The target was a DsrE family protein from Rhodospirillales, with this sequence: MMRVMGITLADRSFERAHHAFVLAAGALALGREVVLFGGGLSVAALCRDWSSLDDVGLDQMFQSRGVAGFETLRSAIFELGGEVLACEAGMKASGLTQADLCPSVRICGVTTFLERTIDAQILSL

The starting binder was this nanobody, numbered sequentially along its chain: QLQLVESGGGLVQAGGSMRLSCAASRNLDYYMTGWHRQAPGKQRELVAKIAGGRTWYADSVKGRFTISRDNTKNTVYLQMNSLKVEDTAVYYCAALSSISLQLYWGQGTQVTVSS

Predicted structure:
């Protein structure tokens, strides 16, 4: 069994979130299990409406050049069973609730991420 | 650019078996492939997936369903045994390119399990 890939995010950067989703979708395409944790203000990347991220205009530019867009990548992650976690502290800091998140995202503490990623390959963006 | 066509669905009695096929328009060497289903009034859910010889199954189907792939025929299969009425759904084939990270869907095939 291949190692789980654990991925963490911490800020409002569109580019960092996009790259984290590239890594997550890529790992899923290779058949790996993925746990992605949005900490801090990065919970904005896990919302239905992600327009509050910094530099969201890059999404259109990426797609115009053949790079998979933010929604394309998120859809692949959710549809292929990526486990996506939003930090409770980050939700409070952002004034967000479960209703703001994409349906399959779970709110939890960082310890849930750490428990699920024991012996995992960890990437922090 | 990748086309997926499901076949094999239909009506079956509870306890019966059925095999779904998903024919791809090209070789699947760089794809993860899987099956989703959507029951009336419910959200679409992942049922099984296969990549690199590794398989995954939803808890509701473990031990009853088997996903397999024949790369020489560019075809993904879902063998469904011990079928239950709650397995009634439209079943969709999906493929994720490991290169472009695009997710492709088939049109779906209806499976109806009668008591």
């Amino acid at each position: 069994m291949m190692r789980v890939m654990g991925i963490t995010l911490a800020d409002r950067s569109f580019e960092r979130a996009h790259h984290a989703f590239v890594l997550a979708a890529g790992a899923l395409a290779l058949g790996r299990e993925v746990v992605l944790f949005g900490g801090g203000l990065s919970v904005a990347a896990l919302c239905r409406d992600w327009s509050s991220l910094d530099d969201v205009g890059l999404d259109q530019m990426f797609q115009s050049r053949g790079v998979a867009g933010f929604e394309t990548l998120r859809s692949a992650i959710f549809e292929l069973g990526g486990e996506v976690l939003a930090c409770e502290a980050g939700m409070k800091a952002s004034g967000l609730t479960q209703a703001d998140l994409c349906p399959s995202v779970r709110i939890c503490g960082v310890t849930t991420f750490l428990e699920r990623t024991i012996d995992a390959q960890i990437l922090s963006l | 650019q990748l086309q997926l066509v499901e076949s094999g669905g239909g009506l079956v009695q509870a306890g019966g078996s059925m095999r779904l096929s998903c024919a791809a328009s090209r070789n699947l060497d760089y794809y993860m492939t899987g099956w989703h289903r959507q029951a009336p009034g419910k959200q679409r859910e992942l049922v099984a997936k296969i990549a690199g010889g590794r398989t995954w199954y939803a808890d509701s189907v473990k031990g009853r369903f088997t996903i397999s792939r024949d790369n020489t025929k560019n075809t993904v299969y879902l063998q469904m045994n011990s079928l239950k009425v709650e397995d009634t759904a439209v079943y969709y084939c999906a493929a994720l390119s490991s290169i472009s990270l695009q997710l492709y869907w088939g049109q779906g095939t209806q499976v109806t399990v009668s008591s």

All structures came from a model, and the effects on binding were predicted from those interfaces, not measured.

The first candidate carried the mutation T55→I in the binder's CDR2, and predicted binding improved. Neither threonine nor isoleucine kept a steady contact with the target, so direct contacts did not explain the gain. Next door, however, binder R54 began to rest against target G31, which suggested an indirect effect on the loop. This candidate became the reference, the design to build on and compare against.

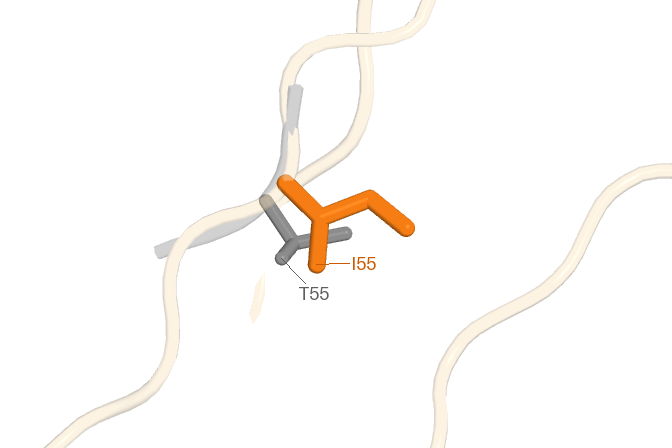
Binder T55→I, with no target residue near enough to draw; close-ups show old side chains in gray, new ones in orange and target residues in blue. Only one of the repeated predictions is pictured each time, with dashes for its possible hydrogen bonds; the text goes by what most predictions agree on, which may be fewer bonds.

Next came S98→Q + S100→T in CDR3, a pair favored by the calculation. Serine 98 had only grazed target A29, whereas the longer glutamine hydrogen-bonded to its backbone and lay against both A29 and L30. Binder position 100 brushed target A68 as before, and binder L96 gained contact with target A76. The glutamine's reach seemed the likelier cause, although the mutations were not separated. Both entered the reference.

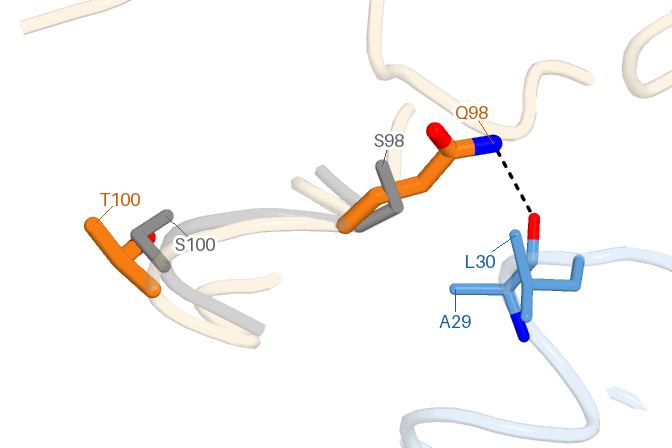
Binder S98→Q + S100→T, with target A29 and L30.

With K49→M + R54→F + L96→M + Q102→F, across CDR2 and CDR3, the modelled interaction got much weaker. In the reference, binder K49 and R54 had hydrogen-bonded to the backbones of target L80 and L30, respectively, and binder L96 had sat against target A29, A76 and L80. Methionine and phenylalanine side chains could not donate those bonds, a plausible cost, but the model found no reliable pose to inspect. The reference stood.

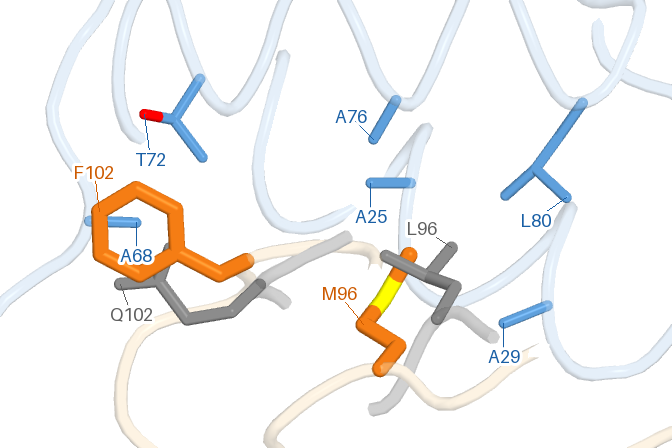
Binder L96→M + Q102→F, among target A25, A29, A68, T72, A76 and L80.

The combination K49→G + R54→S + L96→D + L101→I was computed to be strongly unfavorable. It removed the same two long hydrogen-bond donors and put a charge at binder position 96, in nonpolar surroundings. It also reshaped binder L101, which had nestled against target V22, A25 and L73. Burying an aspartate would be costly, but with no dependable placement of the binder, the blame could not be divided.

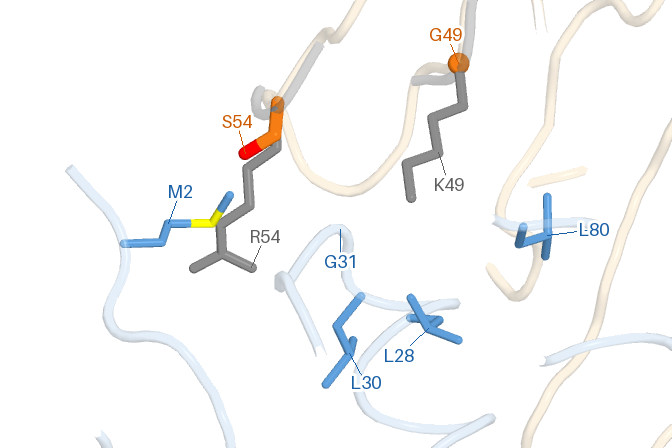
Binder R54→S + K49→G, laid onto the reference pose near target M2, L30, G31 and L80.

A candidate bearing Y30→N + M32→V + I99→D + Q102→N, in CDR1 and CDR3, was far less likely to bind, by the model. The old contacts explained little: binder Y30 and I99 had no steady partners, M32 touched target A29, and Q102 only skimmed target A68 and T72. Even so, no convincing complex emerged, and the mutations were dropped.

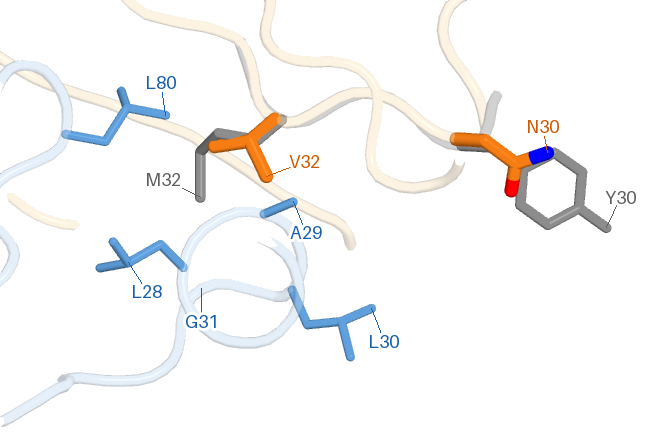
Binder M32→V + Y30→N, laid onto the reference pose beside target L28, A29, L30 and L80.

Within CDR3, L96→Q + T100→P + L101→H + L103→V sharply reduced predicted binding. Binder leucines 96 and 101 had covered nonpolar side chains on the target's helices, and both became more polar. Binder L103, which had leaned on target E79, was shortened, while proline restricted the loop's backbone. Lost hydrophobic contact was a reasonable explanation, though the new pose was too uncertain to confirm it.

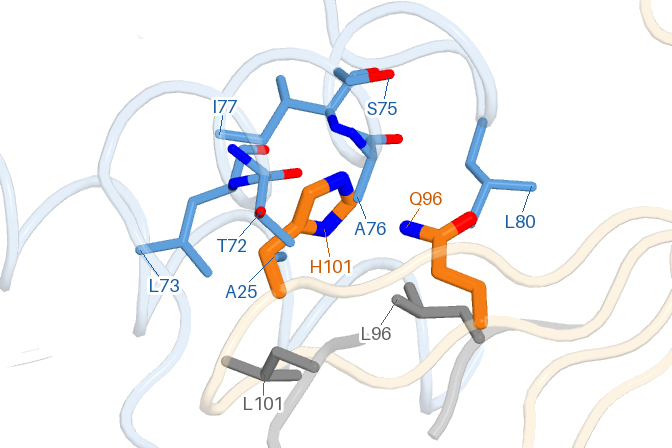
Binder L101→H + L96→Q, laid onto the reference pose near target A25, L73, A76 and L80.

After M32→A + I99→D, predicted binding was essentially unchanged. Alanine at binder position 32 still reached target A29, so the rest of the methionine appeared dispensable. Binder position 99 had no lasting contact as either isoleucine or aspartate, which may be why a charge was tolerated there. The candidate was not adopted.

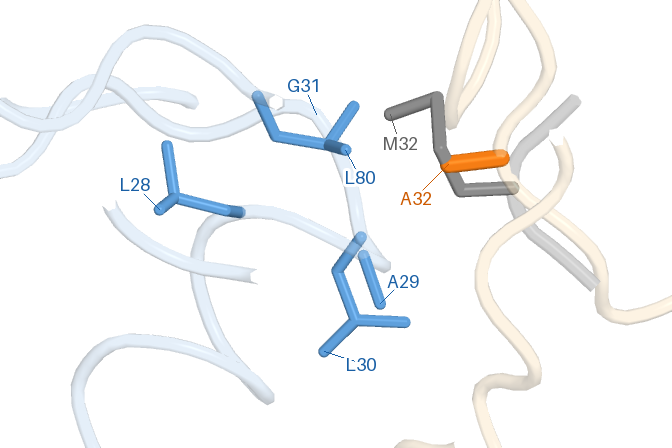
Binder M32→A, with target L28, A29, L30, G31 and L80.

The calculation heavily disfavored M32→G + R54→Q + L101→V + L103→A. Each mutation shortened a binder side chain that had touched the target: M32 at A29, R54 at M2, L30 and G31, L101 at V22, A25 and L73, and L103 at E79. The model could not settle on a pose, perhaps because too much contact surface had been trimmed at once.

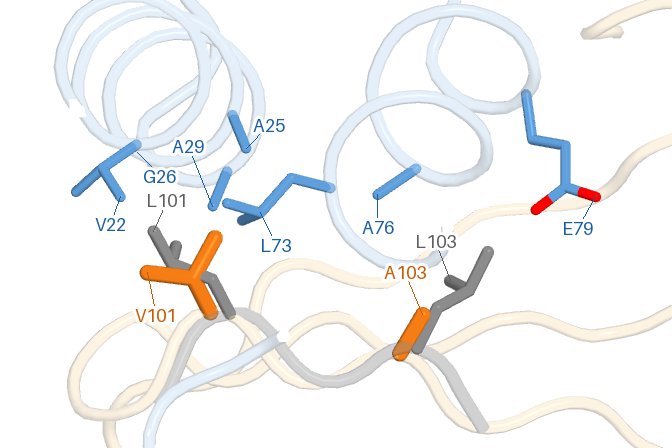
Binder L101→V + L103→A, near target V22, A25, L73, A76 and E79.

Then A51→L + S97→L, in CDR2 and CDR3, made the modelled interaction far weaker. Binder A51 had fitted against target L30, and binder S97 had just reached target A29. Leucines in place of these small residues may have crowded that end of the target helix. No trustworthy pose was available to check this, and neither mutation was tried alone.

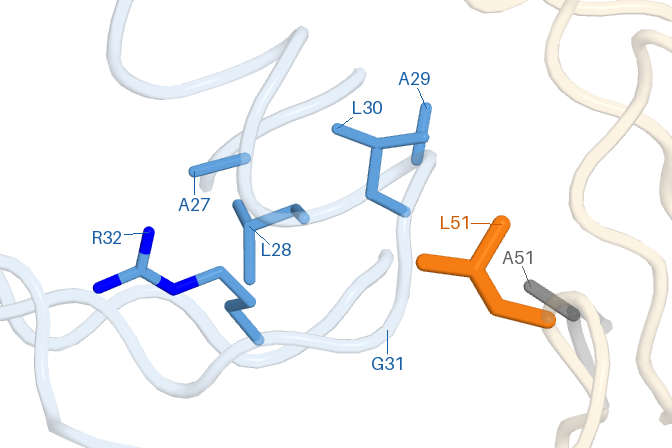
Binder A51→L, laid onto the reference pose beside target L28, A29, L30 and G31.

On its own, M32→A was computed to be about neutral. The alanine again kept the contact with target A29. Binder R54 lost its hydrogen bond to the backbone of target L30 without an evident penalty, suggesting that this particular bond was not essential. The reference kept its methionine.

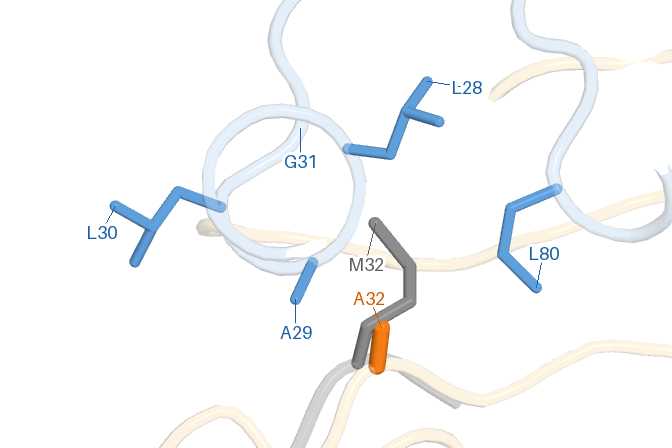
Binder M32→A, facing target L28, A29, L30, G31 and L80.

The single mutation Q102→N in CDR3 left the binder about as likely to bind, by the model. Both amides made only glancing contact with target A68 and T72, so a shorter side chain had little to lose, and the reference stayed. With I99→D also tolerated, suspicion for the earlier loss involving these two moved toward Y30→N, M32→V or the combination itself.

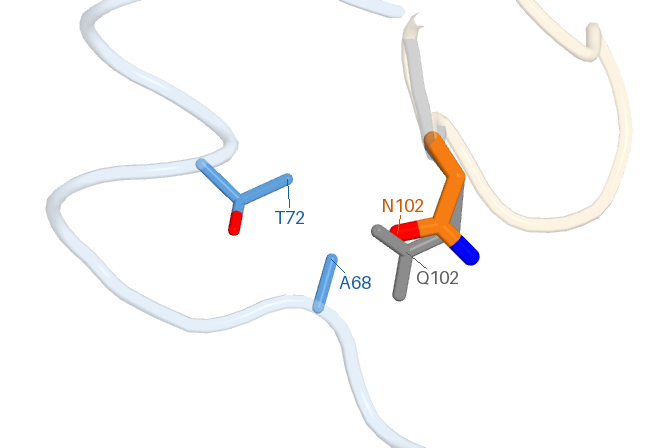
Binder Q102→N, beside target A68 and T72.

For M32→V + K49→Y, predicted binding was greatly reduced. The binder shifted on the target: its valine touched target A29 and L30, and its tyrosine lay on target L30, giving up the lysine's hydrogen bond to the backbone of target L80. The binder's framework also lost the H36 hydrogen bond to the backbone of target E79, the R44 salt bridge to that glutamate, and the L46 contact with target L80. New contacts from binder W56 to target M2, and from binder T100 to target G66 and A68, evidently did not compensate. The lysine may have helped hold the original pose, although the valine could have contributed to the shift.

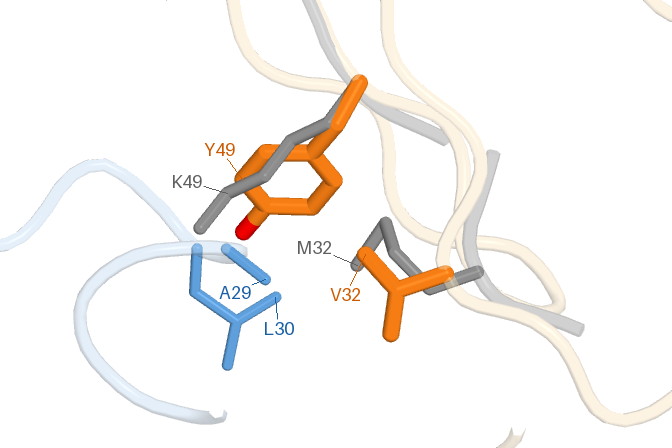
Binder M32→V + K49→Y near target A29 and L30, with the old binder laid onto the new pose.

The set M32→Y + L96→F + Q98→G + L101→K proved highly unfavorable in the calculation. It put aromatic rings at two binder positions next to target A29, removed the glutamine that bonded to that residue's backbone, and brought a charge to the patch formed by target V22, A25 and L73. Crowding, lost contact and charge burial were all possible causes, but the geometry remained unresolved.

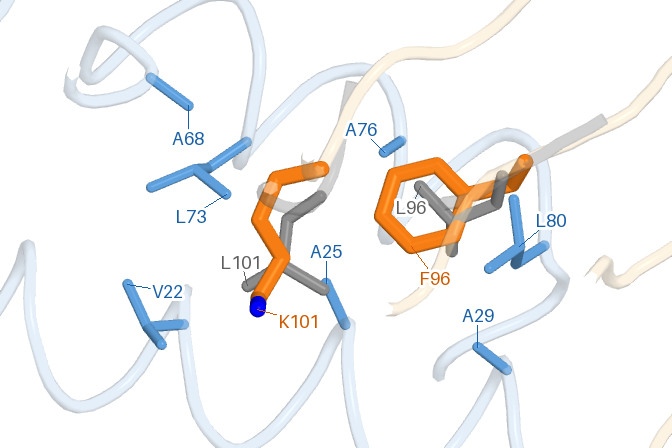
Binder L96→F + L101→K, among target V22, A25, A29, L73, A76 and L80.

With R54→A + T100→V + L101→V + Q102→G, the model judged binding much less likely. Binder T100 and Q102 had been marginal contacts, whereas R54 had reached target M2, L30 and G31, and L101 had covered the nonpolar patch around target A25. Shortening the latter two was the more obvious suspect, though glycine might also have loosened CDR3. No credible pose was found to distinguish these ideas.

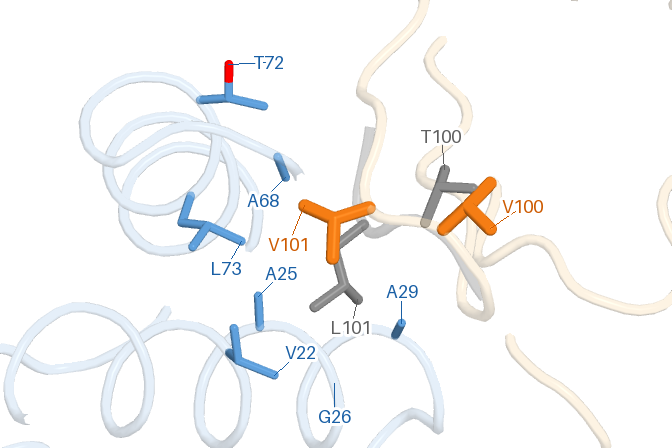
Binder L101→V + T100→V, laid onto the reference pose near target V22, A25, A68 and L73.

With D29→N + M32→A + T33→V + G53→D, in CDR1 and CDR2, the modelled interaction got stronger. Binder A32 retained the contact with target A29, while binder positions 29, 33 and 53 had no steady target contact before or after. The contacts therefore did not explain the gain. Since M32→A alone had been neutral, one or more of the others probably mattered, perhaps through loop shape. All four passed into the new reference.

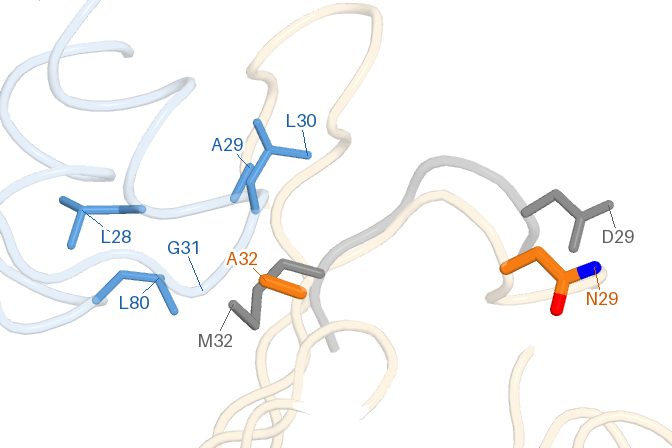
Binder M32→A + D29→N, with target L28, A29, L30, G31 and L80.

On that reference, Q98→F was strongly disfavored by the calculation. The glutamine had both lain against target A29 and L30 and hydrogen-bonded to the A29 backbone. Phenylalanine offered a bulkier ring with no donor, and the binder could no longer be placed with confidence. This single mutation pointed to position 98 as sensitive, whether through the lost bond, crowding or both.

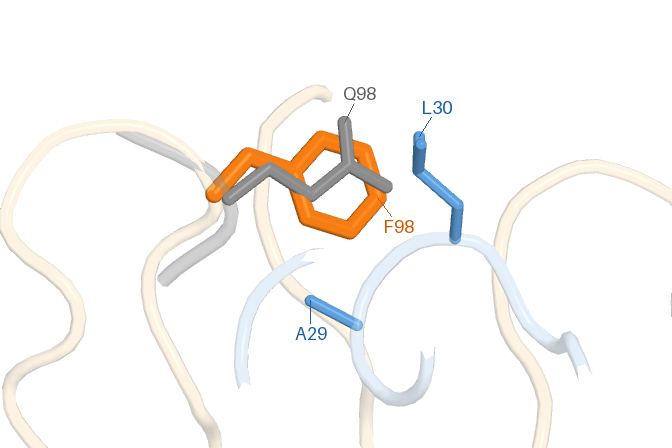
Binder Q98→F, beside target A29 and L30.

The best design overall thus combined D29→N + M32→A + T33→V + G53→D + T55→I + S98→Q + S100→T. Its predicted binding was greatly improved over the start, and its interface was modelled with confidence.

Its sequence was: QLQLVESGGGLVQAGGSMRLSCAASRNLNYYAVGWHRQAPGKQRELVAKIAGDRIWYADSVKGRFTISRDNTKNTVYLQMNSLKVEDTAVYYCAALSQITLQLYWGQGTQVTVSS

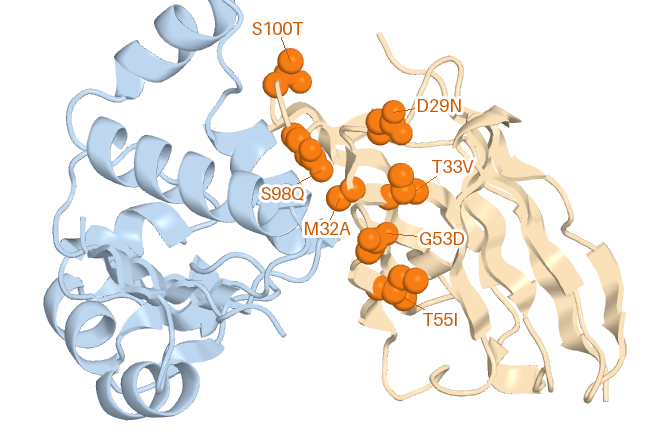
The whole final complex, with the target pale blue, the binder pale orange and side chains that differ from the start as orange spheres.

What the predictions favored against this target was nonpolar contact with its helices, bordered by hydrogen bonds to its backbone. In CDR3, that meant leucine at 96 against target A29, A76 and L80, leucine at 101 against target V22, A25 and L73, and glutamine at 98 bonding to target A29. In CDR2, it meant lysine at 49 reaching the backbone of target L80, a small residue at 51 beside target L30, and arginine at 54 along target L30 and G31. Binder H36, R44, L103 and W105 surrounded target E79, with R44 supplying the opposite charge, while binder L46 covered target L80.

The predictions tolerated alanine at binder position 32, aspartate at 99 and asparagine at 102. They argued most directly against phenylalanine at 98. From combined mutations only, they also argued against replacing binder K49 or R54, enlarging positions 51 and 97, and exchanging leucines 96 and 101, whether for polar, charged or differently shaped nonpolar side chains.